A methionine opens the chain of this target, a DUF982 domain-containing protein from Rhizobiaceae, and offers a binder both a flexible, nonpolar side chain and a backbone able to form hydrogen bonds. It lies beside a helical surface that an antibody Fv approaches with its heavy chain (HC) and light chain (LC). All structures and outcomes here are model predictions, so experiments might show different effects on binding.

Target sequence: MDPKFWNKPICFEAASSQEWRIVNSTAEAALILMNQWPLASGKKLVKAKKVCIKVLEGKRSVDKARVAFMKAAKEARIPVEG

Starting Fv: VH: QVQLQESGPGLVKPSETLSLTCTVSGGSVVDYHHQWGWIRQPPGKGLEWIGSIYGRDITGYNPSLKSRVTISVDTSKNQFSLKMNSMTAADTAVYYCARYEFIFGSSELNPLDFAVDYWGQGTLVTVSS VL: QSALTQPPSVSGAPGQRVAISCTGSSANTDSGNPIHWYQQLPRTAPKLLIYGSDKRASGVPDRFSGSQSGTSASLVITGLQPEDEADYFCQSSDFLTMSTVFGTGTKVTVL

Folding the sequences together gives this model.
């Protein structure tokens, strides 16, 4: 599967480790949203998951997933730099 | 073209830690196109998934084994590894390393899936005093 | 919990048809995940046979076919050959939750 790399990464602070992480691709973002996200629900979280899936399918541009991830991070009050 | 080869001890004492390594050739363990994982098969029995890793540190584990299993990657050696603590006789099995290929499904909530497209040859690990 | 149940064994004479079922648990989920199938010849590692419920892996003869309806899937072997004597496993997985479940396994015997 093509991971759908972003032209510009997103950096965010993982709440559990206080380490800054770099997200470079839509596949990586999708896995983080599903397995390592501090919220179990949220309007932006649900949209980000759906957008990431459509981008991985090749149905939307990678910048849509990048933007959706940023919005989900802000919803979760995760420090993010993009 | 991708080949997977397990290495590690064939005999482990009860309560000790199993450490296995899978060497990947013909591809990169951090290609970001695949997940990599471990599957075991007790003699004469079925297949049991142990866990998988994506990239450097995104892991998923079988809930029944999660408390004693760790999967990690060594990019400099192009390897991924399994550590399993507190081994018992019930852990005697052939251990396979595996590459998972993505399959698109039809479910809106769960549209992505995996199949195992490459298996290692397997290595028998016996737990005996 | 999630389990994939297969019959322990099936048998047929050369040239005949055998079918192997793979049934998901009654867990209340939106189950429609594709089922994959593996062939394990004696003393060898499993090999991918069918993926995405009905697609043959490279090099797999067209006498092997798969189908799926809901939580129930089937592998069919037509024109059964002696070399088809093996163990067969179904599998369901989820990329996003990084989880995988194998079926209980079916031994195919060629009479």
């Amino acid at each position: 599967m093509d991971p759908k790399f972003w032209n510009k990464p997103i950096c965010f602070e993982a709440a559990s480790s206080q380490e800054w992480r770099i997200v470079n691709s839509t596949a990586e973002a999708a896995l983080i949203l599903m397995n390592q996200w501090p919220l179990a629900s949220g309007k932006k979280l649900v949209k980000a998951k759906k957008v990431c899936i459509k981008v991985l399918e090749g149905k939307r541009s990678v910048d849509k997933a990048r933007v959706a991830f940023m919005k989900a991070a802000k919803e979760a009050r995760i420090p993010v730099e993009g | 073209q991708v080949q997977l080869q397990e290495s590690g001890p064939g005999l482990v004492k009860p309560s000790e830690t199993l450490s296995l390594t899978c060497t990947v050739s013909g591809g990169s363990v951090v290609d970001y196109h695949h997940q990599w994982g471990w599957i075991r098969q007790p003699p004469g029995k079925g297949l049991e998934w142990i866990g998988s890793i994506y990239g450097r540190d995104i892991t998923g584990y079988n809930p029944s084994l999660k408390s004693r299993v760790t999967i990690s990657v060594d990019t400099s050696k192009n390897q991924f590894s399994l550590k399993m603590n507190s081994m018992t006789a019930a852990d005697t099995a052939v251990y396979y390393c595996a590459r998972y290929e993505f399959i698109f499904g039809s479910s809106e909530l769960n549209p992505l899936d995996f199949a195992v497209d490459y298996w290692g040859q397997g290595t028998l690990v016996t737990v005996s005093s | 919990q999630s389990a994939l149940t297969q019959p322990p064994s099936v048998s047929g004479a050369p040239g005949q048809r055998v079918a192997i079922s793979c049934t998901g648990s009654s867990a209340n989920t939106d189950s429609g995940n594709p089922i994959h199938w593996y062939q394990q010849l004696p003393r060898t590692a499993p090999k991918l046979l069918i993926y995405g419920s009905d697609k043959r892996a490279s090099g797999v003869p067209d006498r092997f076919s798969g189908s799926q309806s809901g939580t129930s899937a089937s592998l069919v072997i037509t024109g059964l050959q002696p070399e088809d004597e093996a163990d067969y496993f179904c599998q369901s997985s989820d990329f996003l939750t990084m989880s995988t479940v194998f079926g209980t396994g079916t031994k195919v015997t060629v009479l």

Numbering runs sequentially along each chain. Antibody residues carry HC or LC, and unprefixed residues belong to the target.

At the outset, HC His33, HC Glu101, HC Phe102, HC Phe104 and LC Phe95 surround Met1. Helical Leu31 meets HC Tyr54, HC Ile58, LC Phe95 and LC Met98, while LC Leu96 lies against Ala30, Met34 and Ile53. Each design is compared with the working design, the best so far, which is initially the starting Fv.

## Design 1: serine in CDR-H3

HC p.Ser106Thr adds a methyl group to a residue with no lasting target contact. Predicted binding is essentially unchanged, and the replacement is not kept. Threonine also stays clear of the target, which probably leaves the methyl with nothing to contribute.

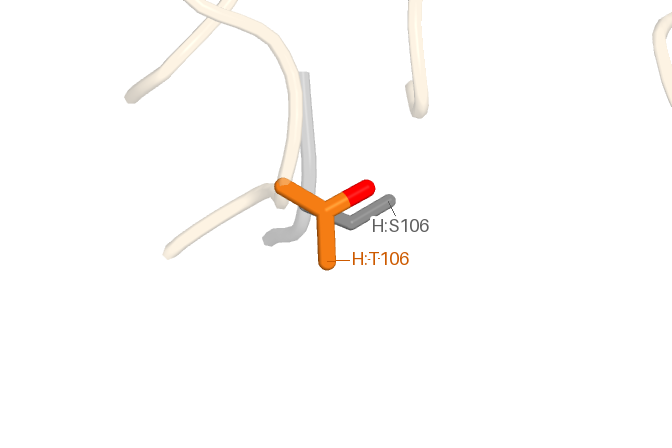
HC p.Ser106Thr, with the old side chain in gray and the new in orange; target residues, blue in these close-ups, are too distant to appear. Dashes in these pictures mark polar contacts in a single prediction; the discussion ignores those that don't recur across predictions.

## Design 2: charge near the N terminus

HC p.Glu101Lys reverses the charge of a CDR-H3 residue that hydrogen-bonds to the Met1 backbone. The design is expected to be a weaker binder and is set aside. It yields no reliable model of the complex, but chemistry suggests a reason: a carboxylate can accept a hydrogen bond from backbone nitrogen, whereas lysine cannot, and may be repelled by a free N terminus.

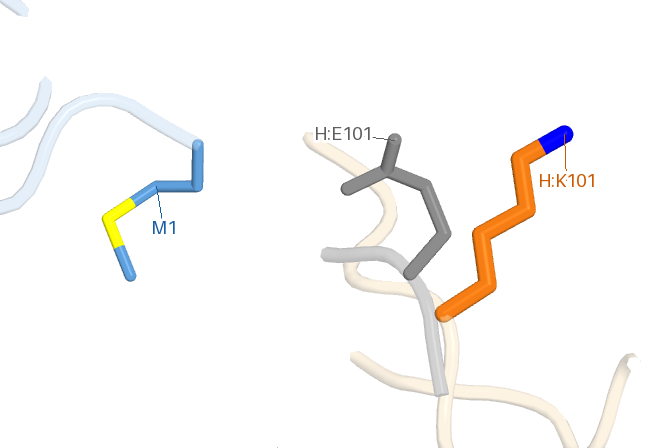
HC p.Glu101Lys beside target Met1.

## Design 3: aspartate in CDR-H2

HC p.Asp57Thr replaces the salt-bridge partner of Arg21, a strand residue. This design scores far below the working design, and its placement on the target is uncertain. Threonine is polar but neutral, so loss of the ion pair is the likely cause.

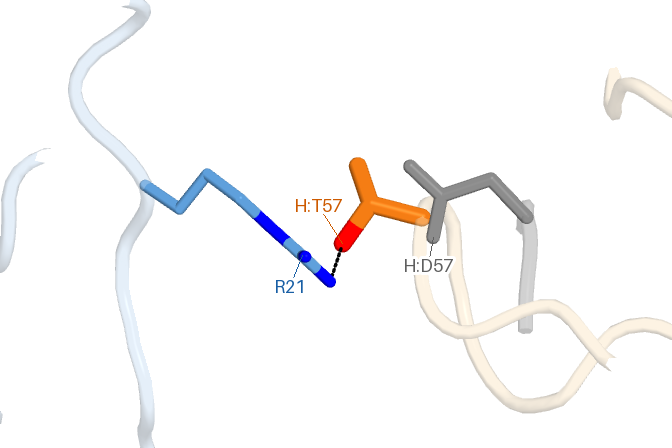
HC p.Asp57Thr beside target Arg21.

## Design 4: aspartate and leucine

HC p.Asp57Thr now accompanies HC p.Leu112Asn, altering both the Arg21 partner and a CDR-H3 leucine that rests against Leu56. The pair is predicted to weaken binding greatly. No trustworthy arrangement emerges. Since the threonine alone causes a large drop, this result says little about the asparagine.

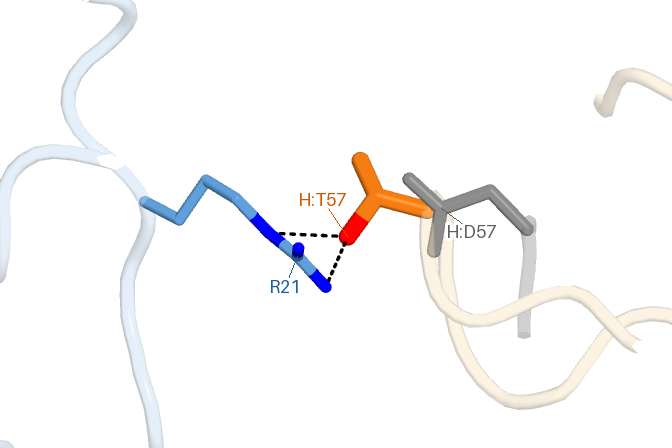
HC p.Asp57Thr, one replacement of the pair, with target Arg21.

## Design 5: histidine and aspartate

HC p.His33Tyr is combined with HC p.Asp57Thr. The CDR-H1 histidine touches Met1 and Pro3 and hydrogen-bonds to the Met1 backbone, while the aspartate pairs with Arg21. A weaker binder is expected, so neither replacement is kept. The drop is less severe than with threonine alone, but without a dependable structure it is unclear how tyrosine might compensate.

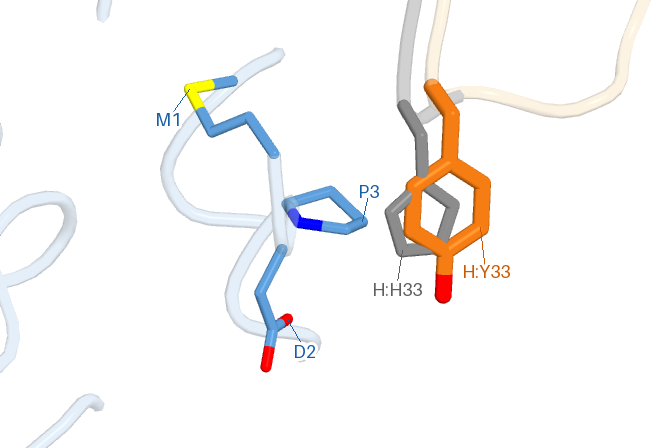
HC p.His33Tyr with target Met1, Asp2 and Pro3.

## Design 6: leucine in CDR-H3

HC p.Leu112Asn, on its own, puts a polar amide in place of the side chain touching Leu56. The design scores about level with the working design, which stays. Asparagine makes no persistent contact, suggesting that leucine contributes little in this setting.

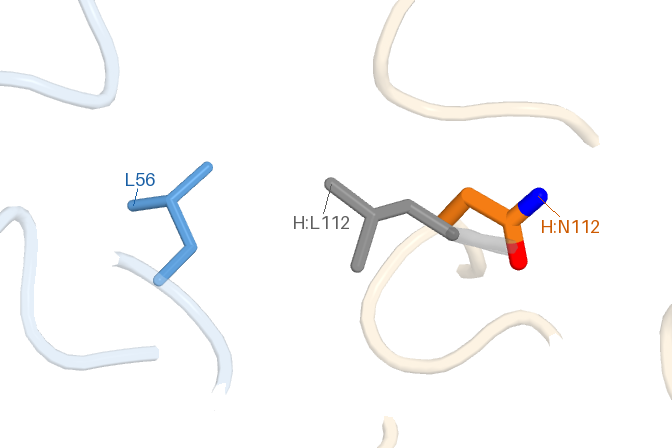
HC p.Leu112Asn near target Leu56.

## Design 7: tyrosine in CDR-H1

HC p.Tyr32His shrinks the ring lying against Phe5 in the target's N-terminal loop. No appreciable change in binding is predicted, and tyrosine stays. Histidine still reaches Phe5, although HC Phe104 loses touch with Met1. Either ring apparently serves for this contact.

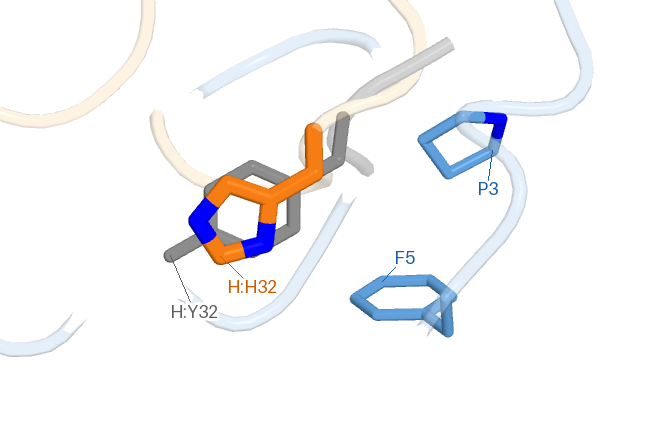
HC p.Tyr32His with target Pro3 and Phe5.

## Design 8: a hydroxyl in CDR-H2

HC p.Tyr54Phe removes the hydroxyl from a ring that meets Glu28 and Leu31. The replacement is predicted to weaken binding and is dropped. The complex cannot be modelled with confidence. The hydroxyl may suit this partly polar surface, but it has no identified hydrogen bond to the target, so the contacts leave the loss unexplained.

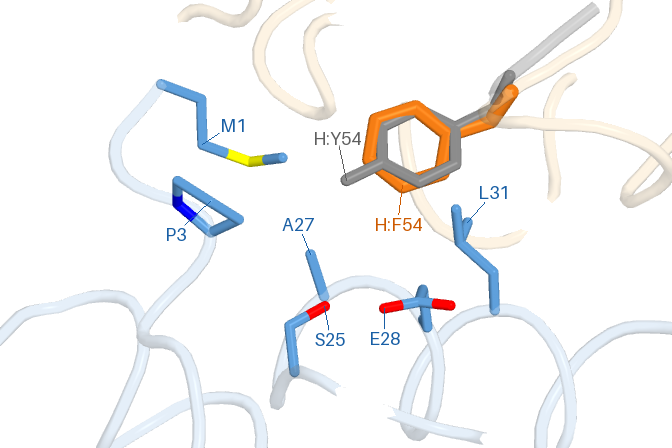
HC p.Tyr54Phe among target Met1, Pro3, Ser25, Ala27, Glu28 and Leu31.

## Design 9: phenylalanine in CDR-H3

HC p.Phe104Glu exchanges a ring touching Met1, Leu56 and Glu57 for a carboxylate. The result is expected to be a stronger binder and becomes the working design. Glutamate only grazes Leu56 and Glu57, so direct contacts do not account for the gain. Removing the bulky ring may let the loop settle differently, and HC Leu112 now lies against Ile53.

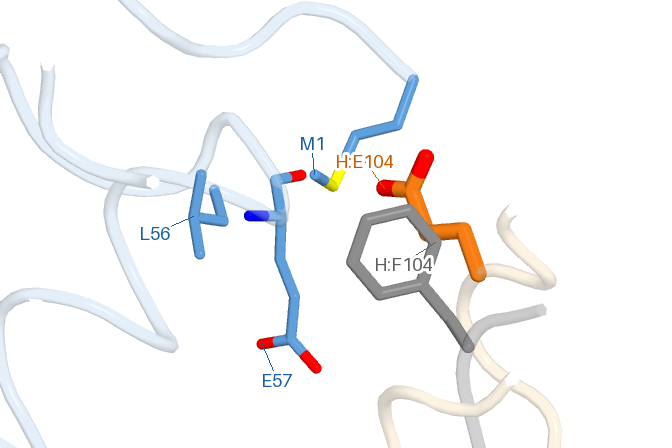
HC p.Phe104Glu with target Met1, Leu56 and Glu57.

## Design 10: a ring at HC 112

HC p.Leu112Phe enlarges the side chain next to Ile53. This design scores above the working design and takes its place, retaining HC Glu104. Phenylalanine spans Met1, Ile53, Leu56 and Glu57, and HC Tyr32 gains a contact with Glu28. The broad ring plausibly covers nonpolar surface that leucine cannot reach, much of it formerly touched by HC Phe104.

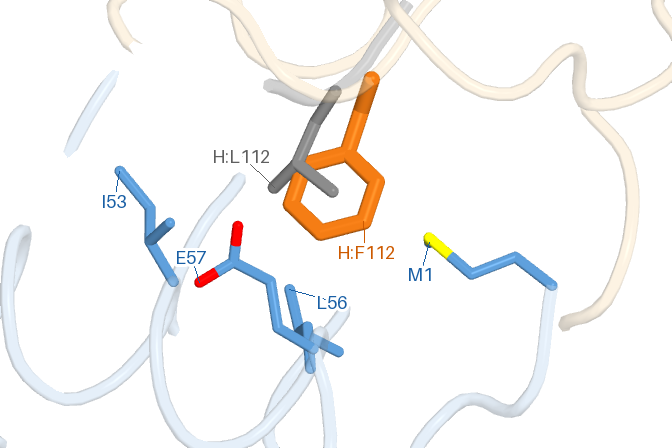
HC p.Leu112Phe with target Met1, Ile53, Leu56 and Glu57.

## Design 11: an amide at HC 112

HC p.Phe112Asn substitutes a small polar group for the ring spanning Met1, Ile53, Leu56 and Glu57. Binding is predicted to weaken, and phenylalanine stays. Asparagine holds none of these contacts, and HC Tyr32 parts from Glu28. The same residue made little difference in design 6, probably because it then displaced a leucine with less to lose.

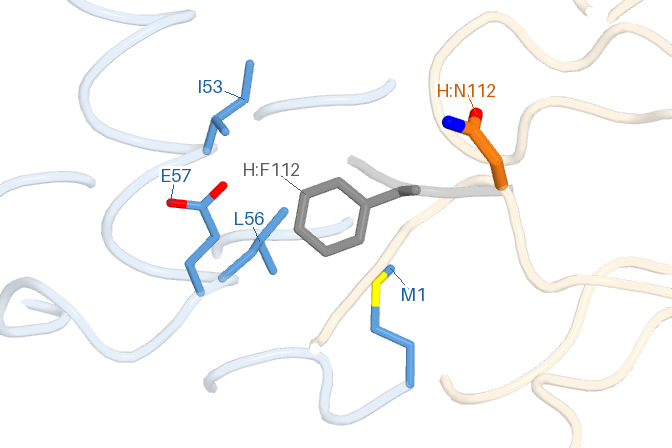
HC p.Phe112Asn with target Met1, Ile53, Leu56 and Glu57.

## Design 12: proline in CDR-H2

HC p.Tyr54Pro replaces a ring that now lies along Ala27, Glu28 and Leu31. The design is expected to be a much weaker binder and is discarded. Its position on the target is unresolved. Proline lacks both the hydroxyl and the aromatic face and also constrains the backbone, which may explain why it fares worse than phenylalanine did.

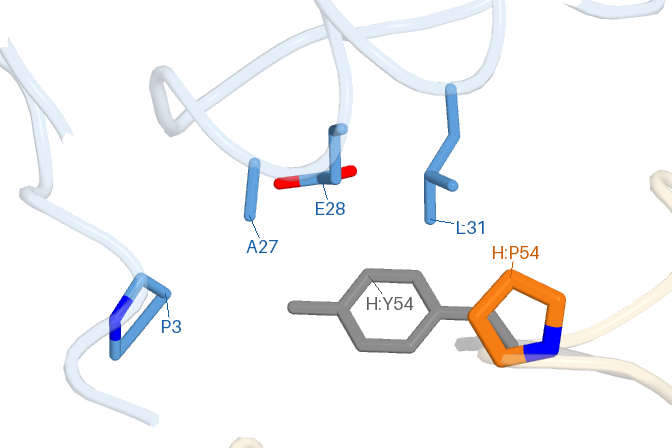
HC p.Tyr54Pro laid onto the earlier design's pose, with target Pro3, Ala27, Glu28 and Leu31.

## Design 13: histidine in CDR-H1

HC p.His33Tyr, now alone, enlarges a residue whose only steady partner at this stage is Pro3. It scores much the same as the working design and is not adopted. Tyrosine extends across Met1, Asp2 and Pro3, a reminder that wider contact need not improve predicted binding.

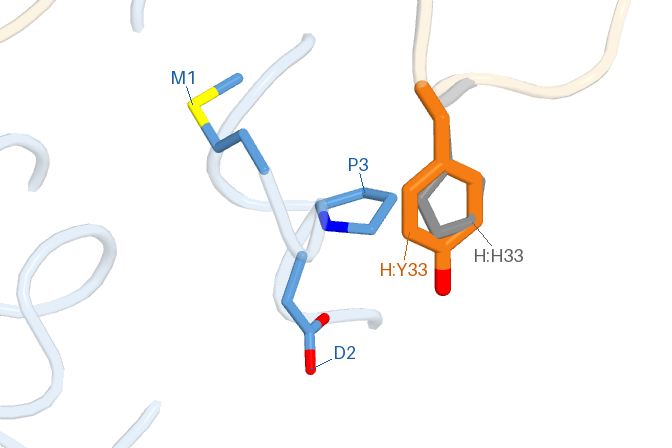
HC p.His33Tyr alongside target Met1, Asp2 and Pro3.

## Design 14: histidine and isoleucine

HC p.His33Tyr is paired with HC p.Ile58Leu. The histidine touches Pro3, and the CDR-H2 isoleucine meets Glu28, Leu31 and Ile32. Together the replacements are predicted to strengthen binding, and both enter the working design.

HC Tyr33 lies against Pro3 and Phe5, while HC Leu58 keeps the isoleucine's partners. HC Pro111 gains Glu57 as HC Phe112 loses it, HC Tyr54 leaves Glu28, and a backbone hydrogen bond between HC Asp57 and Gln36 disappears. Since tyrosine alone makes no clear difference, the gain seems to need leucine, whose branching may fit the helix better. Whether it also needs tyrosine is untested.

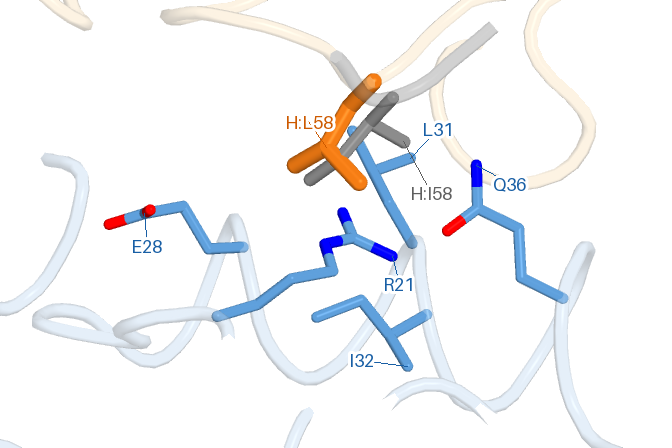
HC p.Ile58Leu with target Arg21, Glu28, Leu31, Ile32 and Gln36.

## Design 15: tyrosine and serine

HC p.Tyr32His comes with HC p.Ser106Thr. The tyrosine now touches Pro3, Phe5 and Glu28, while the serine has no steady partner. The combination scores below the working design and is not kept. Histidine retains Pro3 and Phe5 but misses Glu28, threonine stays out of contact, and HC Phe112 regains Glu57. Each replacement was neutral in the starting Fv. The lost reach to Glu28 may matter now, though neither is tested alone in this setting.

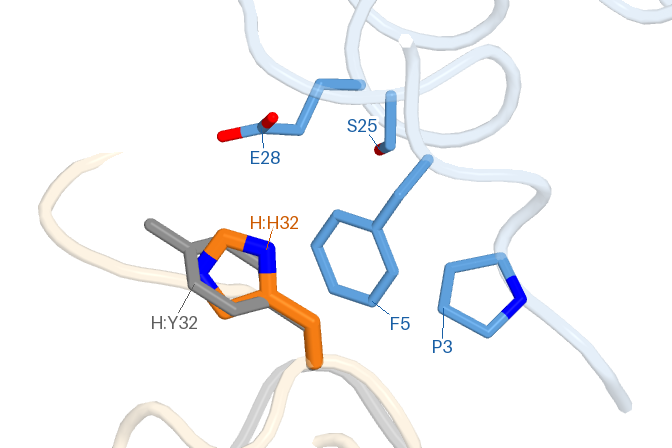
HC p.Tyr32His with target Pro3, Phe5, Ser25 and Glu28.

## Design 16: HC 112 in a new setting

HC p.Phe112Asn removes a ring that currently rests against Met1 and Leu56. A weaker binder is predicted, and the working design stands. Asparagine again finds no stable partner, while HC Tyr33 loses Phe5 and HC Tyr54 loses Ala27. The ring may therefore help seat the other loops as well as its own.

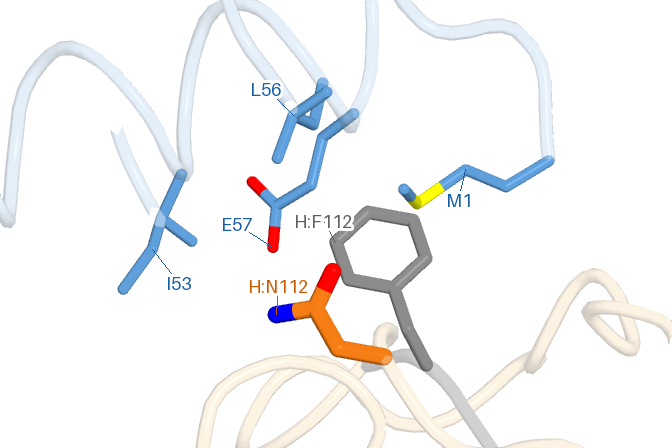
HC p.Phe112Asn near target Met1, Ile53, Leu56 and Glu57.

## The resulting Fv

Design 14 is the best overall, carrying HC p.His33Tyr, HC p.Ile58Leu, HC p.Phe104Glu and HC p.Leu112Phe. It is expected to be a far stronger binder than the starting Fv, and its interface is modelled with confidence.

Final Fv: VH: QVQLQESGPGLVKPSETLSLTCTVSGGSVVDYYHQWGWIRQPPGKGLEWIGSIYGRDLTGYNPSLKSRVTISVDTSKNQFSLKMNSMTAADTAVYYCARYEFIEGSSELNPFDFAVDYWGQGTLVTVSS VL: QSALTQPPSVSGAPGQRVAISCTGSSANTDSGNPIHWYQQLPRTAPKLLIYGSDKRASGVPDRFSGSQSGTSASLVITGLQPEDEADYFCQSSDFLTMSTVFGTGTKVTVL

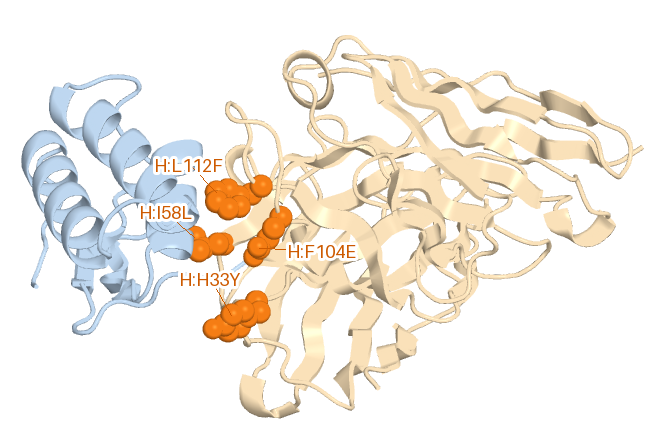
The whole final complex, with the target in pale blue, the binder in pale orange and side chains that differ from the start as orange spheres.

## What this target asks of a binder

The predictions favor nonpolar coverage of Met1 and the neighboring helices, together with an acidic partner for Arg21, supplied by HC Asp57. They favor phenylalanine at HC 112 against Met1 and Leu56, with glutamate in place of the ring at HC 104. Around Leu31, they favor tyrosine at HC 54 and leucine at HC 58, the latter tested only alongside HC Tyr33. That tyrosine and HC Tyr32 cover Pro3 and Phe5.

Other contacts come from positions never varied, so their preferences are unknown. HC Phe102 and LC Phe95 meet Met1, LC Phe95 and LC Met98 meet Leu31, and HC Pro111 touches Ile53 and Glu57. LC Leu96 lies against Met34 and Ile53 and forms a backbone hydrogen bond with Asn35.

The predictions argue against threonine at HC 57, lysine at HC 101, phenylalanine or proline at HC 54, and asparagine in place of HC Phe112. They also caution against assuming that replacements tolerated singly, such as HC p.Tyr32His and HC p.Ser106Thr, remain harmless together once the interface has shifted.